# Side-chain swaps in a minibinder against an HPt domain-containing protein

The starting design is a 77-residue minibinder that lays two helices against an HPt domain-containing protein from an unclassified Picosynechococcus.

Target sequence: MFDDSRLAAEISLDDLMEIVSDDVEVLKDVLKSFLEDAPKLLQEMQNGLLSQDLETIERNAHTLKSNSRLFRAKIFAEQCQALEDNARQSNWSSVTVQVPKLCQNFQVIARVLTAKLEQL

Starting design: NEIEDAIDELTGLYKLLLKAARQVGVDFKRQSADYLQGIGLTDEEFKELIVRSASAIKRANMFADKVARMIEALKKQ

Predicted complex (target, then binder):
């Protein structure tokens, strides 16, 4: 709950809007693409826990980190970075805790981005 | 390092733009199939869908090209 408010507060579409030259429809399409893609990345990471596939967990954490920075979700991106590092180092005790937590925190990110998408 | 982080961010955006264009195409094909079977859109709505889908694909690809050029510029330093 405290973490939820901090996750949400920093999110901004200003950088993305600048890159797409204020094309609101392209911005909407990018957001939809992320909101559709990210749950698949997270599901693959959860499957990676079951199959001991650290490579997929590391790769998908990296992608989520980079995407999260596009909309200034710095706290979420730091969590992705930490997971990426722990997966790279084969730190299973951390990875098994971090993957479910990232899934939980993504729900907050998705809710905020969905609300912003509806207001465009 | 900051340059590598910027390249990673822009590469992510590039991929999202390409996926957006592809998804517009997938949705258009699905709705076109429905329309041709007499399901879903009216004739007028289908004409509007053609225009919107073509424009969305074109603009997403245009910005993907812009982002690709930004990535190449960063790699040259």
């Amino acid at each position: 709950m405290f973490d939820d408010s901090r996750l949400a507060a920093e999110i901004s579409l200003d950088d993305l809007m600048e890159i797409v030259s204020d094309d609101v429809e392209v911005l909407k399409d990018v957001l939809k693409s992320f909101l559709e893609d990210a749950p698949k990345l997270l599901q693959e990471m959860q499957n990676g826990l079951l199959s001991q596939d650290l490579e997929t967990i590391e790769r998908n954490a990296h992608t989520l980190k980079s995407n999260s920075r596009l909309f200034r979700a710095k706290i979420f991106a730091e969590q992705c970075q930490a997971l990426e590092d722990n997966a790279r180092q084969s730190n299973w005790s951390s990875v098994t805790v971090q993957v479910p937590k990232l899934c939980q925190n993504f729900q907050v990110i998705a809710r905020v981005l969905t609300a912003k998408l509806e207001q465009l | 390092n900051e340059i590598e982080d910027a390249i990673d961010e822009l590469t992510g955006l590039y991929k999202l733009l390409l996926k957006a264009a592809r998804q517009v195409g997938v949705d258009f094909k699905r709705q076109s199939a429905d329309y041709l079977q007499g399901i879903g859109l009216t004739d007028e709505e289908f004409k509007e869908l053609i225009v919107r889908s073509a424009s969305a694909i074109k603009r997403a690809n245009m910005f993907a090209d812009k982002v690709a050029r930004m990535i190449e510029a960063l790699k040259k330093q």

On the binder's first helix, L13, L16 and L17 cover a hydrophobic patch formed by target L16, I19, V30, F34 and L70. Binder D5, D8 and E9 meet target R69 and H62 on one side, and binder K19 pairs with target D37 on the other. From the second helix, R59, F63 and K66 reach the target's I19 to V26 stretch, including the loop residues S21 and D23.

All structures and binding outcomes here are computed, not measured. Each round makes swaps in the working design, the best so far, and is judged against it.

## Round 1: L16F/R59L

The L16F/R59L variant is predicted to perform far worse against the target than the starting design. No reliable binding pose emerges. Binder L16 had rested on target V30, S33 and F34, and binder R59 had formed a salt bridge with target D23. Either extra bulk or lost charge could be responsible.

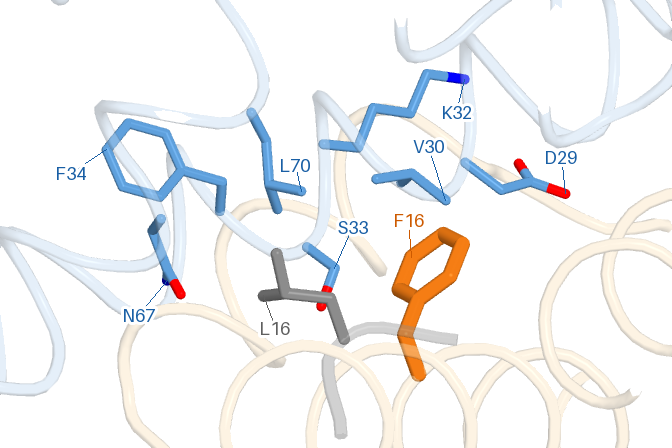
L16F overlaid on the earlier pose near target V30, S33 and F34, with the old side chain gray, the new one orange and target residues blue. In every panel, a dashed line is a polar contact in that particular model; the text follows the consensus of the predictions, so the two can differ.

## Round 2: E9D

For E9D, the computed result is a gain in binding over the working design. The binder's glutamate only leaned against target R69, whereas the aspartate also forms a salt bridge with it, and binder D5 settles against the same arginine. The shorter side chain probably places the charge better. E9D is carried forward.

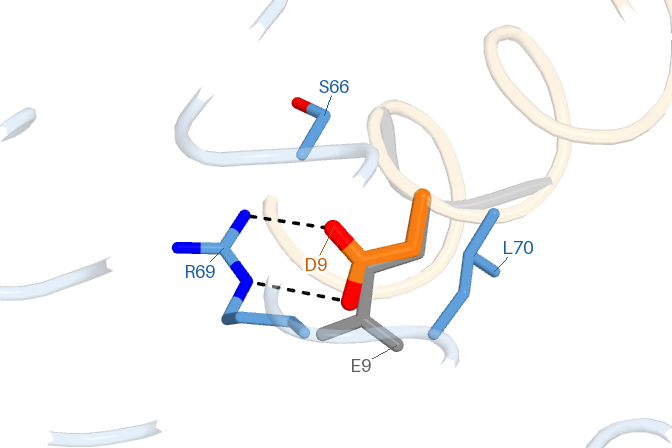
E9D with target S66, R69 and L70.

## Round 3: A20V/Q23Y

Carrying A20V/Q23Y, the binder is expected to fall far short of the working design. The complex cannot be placed with confidence. Binder A20 sat against target D29, while binder Q23 only grazed target E36. A branched valine may crowd the close approach that alanine allows, but the tyrosine could equally be at fault.

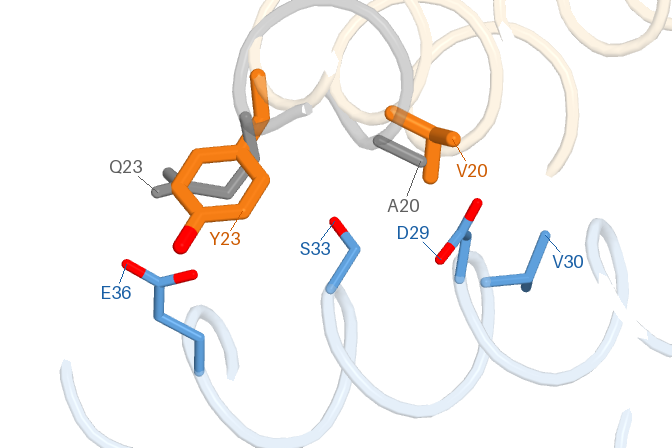
A20V and Q23Y with target D29, V30, S33 and E36.

## Round 4: G12Q/F63I

The G12Q/F63I variant is predicted to perform better than the working design. Binder G12 hardly reached the target, and glutamine now lies against target T63 and S66, while binder D9 gains a hydrogen bond to that serine. Isoleucine at binder position 63 keeps target V20 and V26 but gives up S21 and D23. Filling the space beside the glycine is a plausible benefit, though neither swap is isolated. Both are kept.

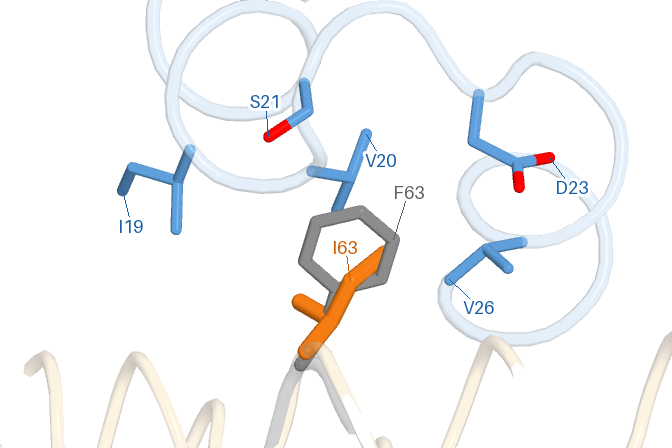
F63I with target V20, S21, D23 and V26.

## Round 5: L16Y/R59G

With L16Y/R59G, modelled binding shows a large loss. The tyrosine keeps the leucine's partners, reaches target D37 and hydrogen-bonds to target N67, but binder Q12 loses its hold on target T63 and S66. Glycine, meanwhile, removes the salt bridge to target D23. The tyrosine's wider reach does not appear to make up for these losses.

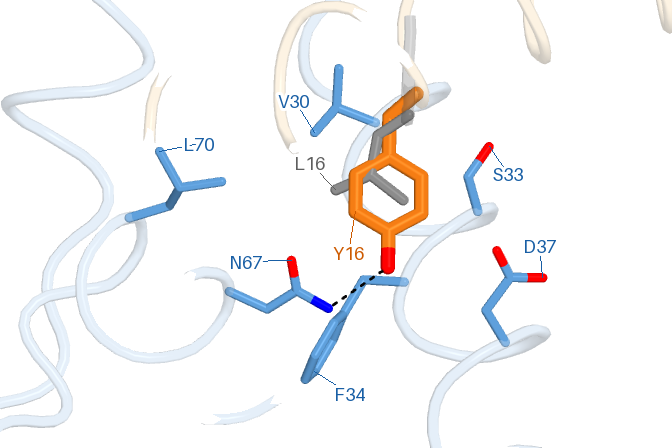
L16Y with target V30, S33, F34, D37 and N67.

## Round 6: Q12N/L13Y

The binder with Q12N/L13Y is predicted to underperform the working design by a wide margin. Its position on the target is uncertain. Binder L13 had nestled among target L16, I19, V30 and L70, where a bulky phenol may fit poorly. Asparagine may also be too short to reproduce binder Q12's contacts with target T63 and S66.

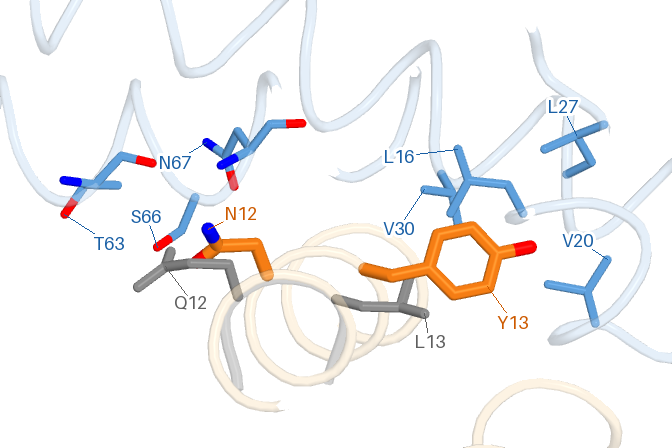
L13Y and Q12N overlaid on the earlier pose near target L16, V30, T63 and S66.

## Round 7: R59F/K66Q

The R59F/K66Q variant is expected to perform far worse than the working design. There is no dependable complex to inspect. Binder R59 had paired with target D23, and binder K66 had hydrogen-bonded to target S21 and the I19 backbone. Removing two positive charges beside an acidic loop is a likely cost.

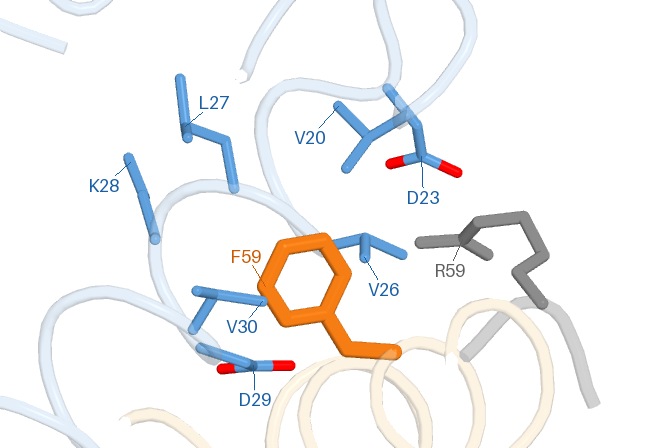
R59F overlaid on the earlier pose near target V20, D23 and V26.

## Round 8: R59I

For R59I, the predicted result is a large loss in binding. This swap alone is enough to leave the pose unresolved. Isoleucine can offer target D23 neither the arginine's charge nor a side-chain hydrogen bond, which suggests that the aspartate needs a polar partner here.

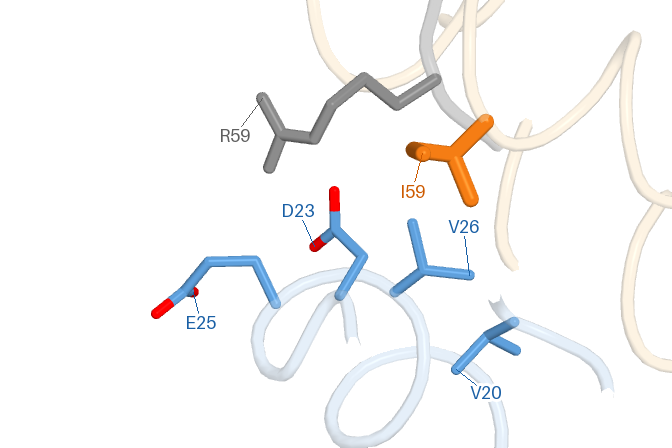
R59I with target V20, D23, E25 and V26.

## Round 9: V67W

Carrying V67W, the binder falls well below the working design in computed binding. No trustworthy pose is found. Binder V67 only brushed target I19, so its contacts explain little. Tryptophan may be too large for the space, or may disturb the packing of the binder's own helices.

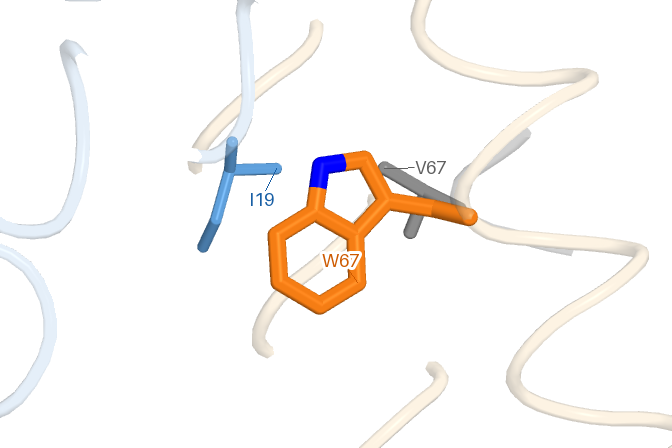
V67W overlaid on the earlier pose near target I19.

## Round 10: D8W/L16F

The D8W/L16F variant is predicted to perform worse than the working design. Tryptophan trades binder D8's hydrogen bond to target H62 for packing against H62 and S66. Phenylalanine adds target N67 and L70 to the leucine's contacts, while binder Q12 comes away from target T63 and S66. Q12 did the same in the L16Y variant, so a ring at binder position 16 may displace it.

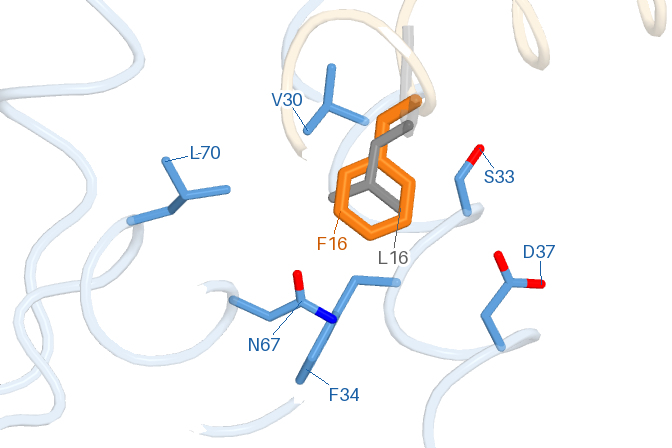
L16F with target V30, S33, F34, N67 and L70.

## Round 11: A56R/I63Y

With A56R/I63Y, the modelled result is a gain in binding. Where alanine scarcely met target D29, arginine forms salt bridges with target E25 and D29, and binder R52 and R59 also pair with E25. Tyrosine keeps the isoleucine's contacts with target V20 and V26, adding hydrogen bonds to target D23 and the V20 backbone. Its ring and hydroxyl seem well suited to this part-hydrophobic, part-polar site, though the credit cannot be divided from this round. Both swaps join the working design.

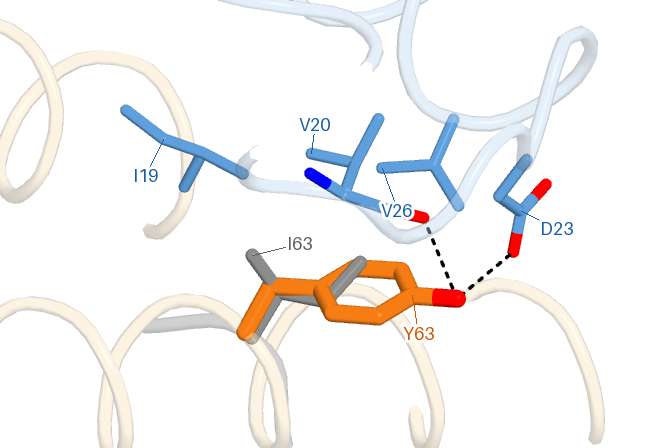
I63Y with target I19, V20, D23 and V26.

## Round 12: L13R/L17Y

The binder with L13R/L17Y is expected to underperform the working design badly. It has no well-defined placement on the target. Binder L13 had lain against target L16, I19 and L70, and binder L17 against target V30. A charge and a large polar ring are probably both poor matches for this hydrophobic surface.

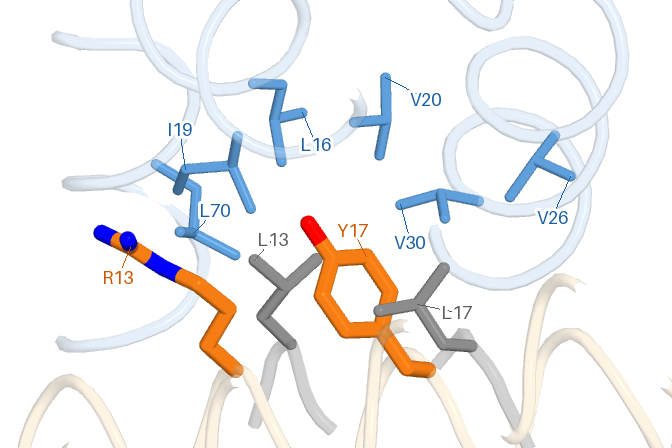
L13R and L17Y with target L16, I19, V30 and L70.

## Round 13: D5E/R59Q

The D5E/R59Q variant is predicted to perform far worse than the working design. The longer glutamate still touches target R69 but loses the salt bridge. Glutamine replaces binder R59's salt bridges to target D23 and E25 with a hydrogen bond to D23, and binder Y63 loses its own bond to that aspartate. Both helices give up polar contacts, so the loss cannot be assigned to one swap.

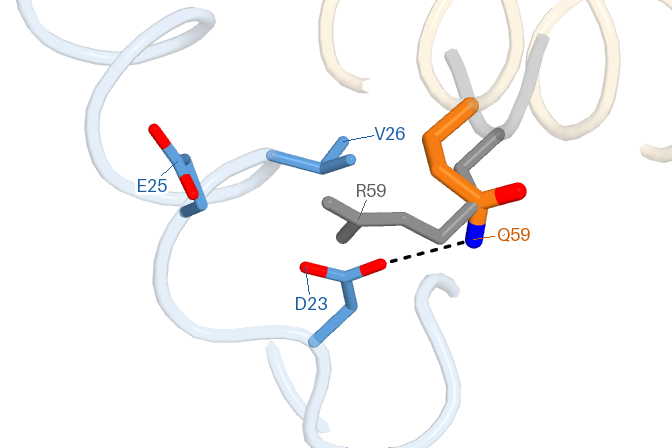
R59Q with target D23, E25 and V26.

## Round 14: K19R

For K19R, computed binding is about level with the working design. Like the lysine, arginine lies against target S33 and pairs with target D37, although the salt bridge to target E36 goes. Either positive side chain seems to serve, and the working design keeps K19.

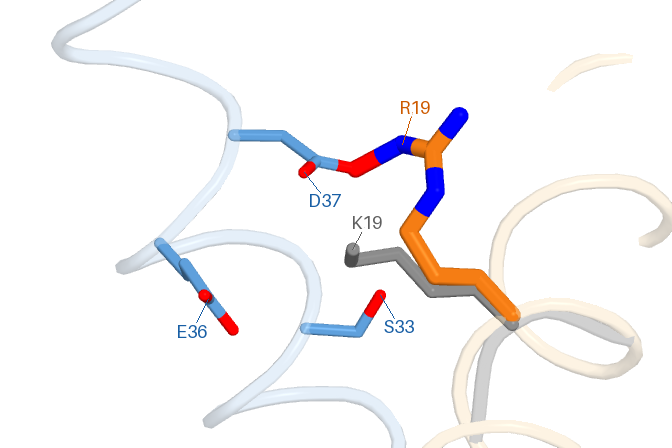
K19R with target S33, E36 and D37.

## Round 15: R59I/Y63H

Carrying R59I/Y63H, the binder is predicted to fall far behind the working design. Isoleucine makes only glancing contact with target D23 and V26. Histidine retains target V20 and V26 but neither of the tyrosine's hydrogen bonds, and binder R56 lets go of target E25. Target D23 thus loses both polar partners, which probably accounts for much of the drop.

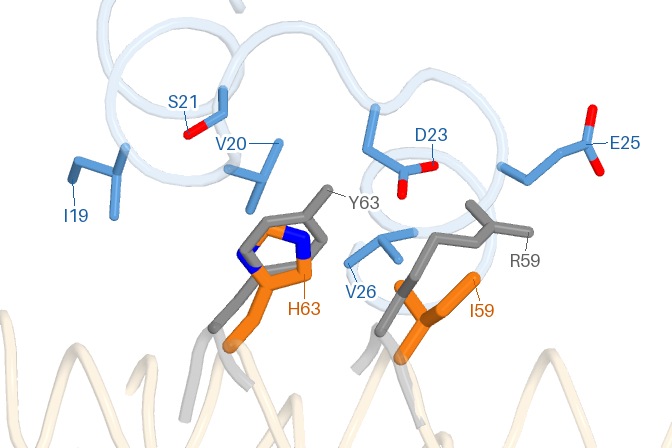
Y63H and R59I with target V20, D23, E25 and V26.

## Round 16: L13K

The L13K variant is expected to perform far worse than the working design. Lysine still touches target I19 and L70 but loses target L16, and binder D5 parts from target R69. This single swap suggests that the hydrophobic patch accepts a charge poorly, with effects that spread along the binder's first helix.

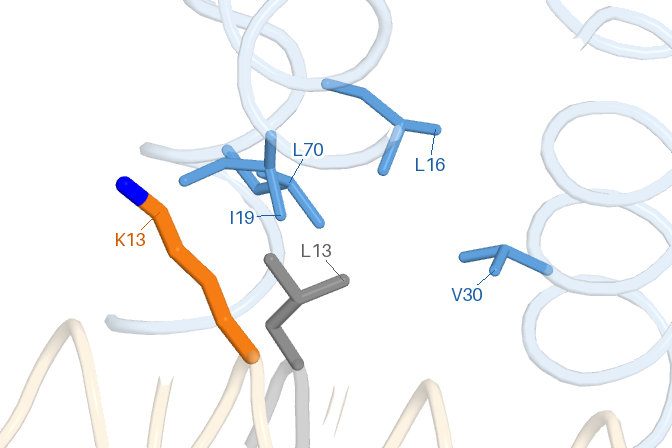
L13K with target L16, I19, V30 and L70.

## Round 17: R56E

With R56E, the predicted result is rough parity with the working design. Glutamate puts a negative charge near target E25 and D29, where arginine made salt bridges, and binder R52 and R59 also lose their pairing with E25. The contacts do not explain this tolerance. These salt bridges may contribute little, which points indirectly to Y63 as the source of the gain in round 11. R56 stays.

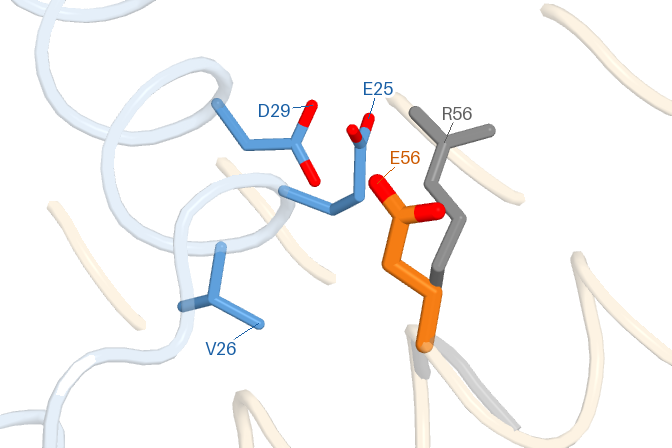
R56E with target E25, V26 and D29.

## Round 18: R59N

The binder with R59N roughly matches the working design in modelled binding. Asparagine gives up the salt bridges to target D23 and E25 and the contact with target V26, but hydrogen-bonds to D23. With binder Y63 also bonded to that aspartate, a neutral polar partner may be enough. The R59Q variant made a similar bond, but it also carried D5E and lost the link from Y63 to D23. R59 is retained.

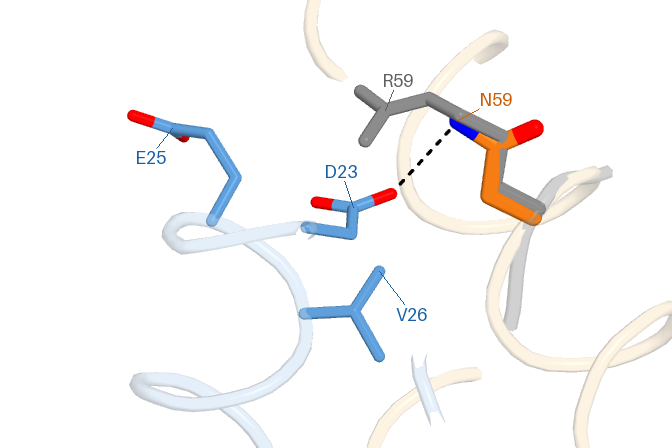
R59N with target D23, E25 and V26.

## What the target wants from a binder

The best design is the one from round 11, which differs from the start by E9D/G12Q/A56R/F63Y. It is predicted to bind far better than the starting design, with a confidently modelled interface.

Final design: NEIEDAIDDLTQLYKLLLKAARQVGVDFKRQSADYLQGIGLTDEEFKELIVRSASRIKRANMYADKVARMIEALKKQ

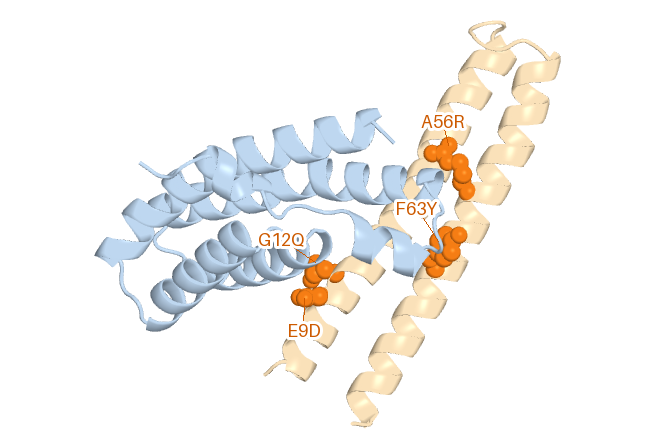
The final complex, with the target pale blue, the binder pale orange and side chains that differ from the start as orange spheres.

On the first helix, the predictions favor leucines at binder positions 13, 16 and 17 over the target's hydrophobic patch. Lysine at 13 is costly by itself, and every variant with a ring at one of these positions fares worse, though always alongside another swap. Around the patch, they favor aspartates at binder positions 5, 8 and 9 facing target R69, H62 and S66, with the clearest evidence at 9. Glutamine at 12 lies against target S66 and N67 in the final design, and lysine or arginine at 19 suits target D37.

On the second helix, the predictions favor polar partners for target D23: arginine at binder position 59, or asparagine when Y63 is present, and tyrosine at 63, which also covers target V20 and V26. Binder K66 supplies a hydrogen bond to the target's I19 backbone, while the charge at binder position 56 appears to matter little. The changes to avoid are a charge in the hydrophobic patch, a nonpolar residue at binder position 59, tryptophan at 67 and, less certainly, added bulk at 20 or 23.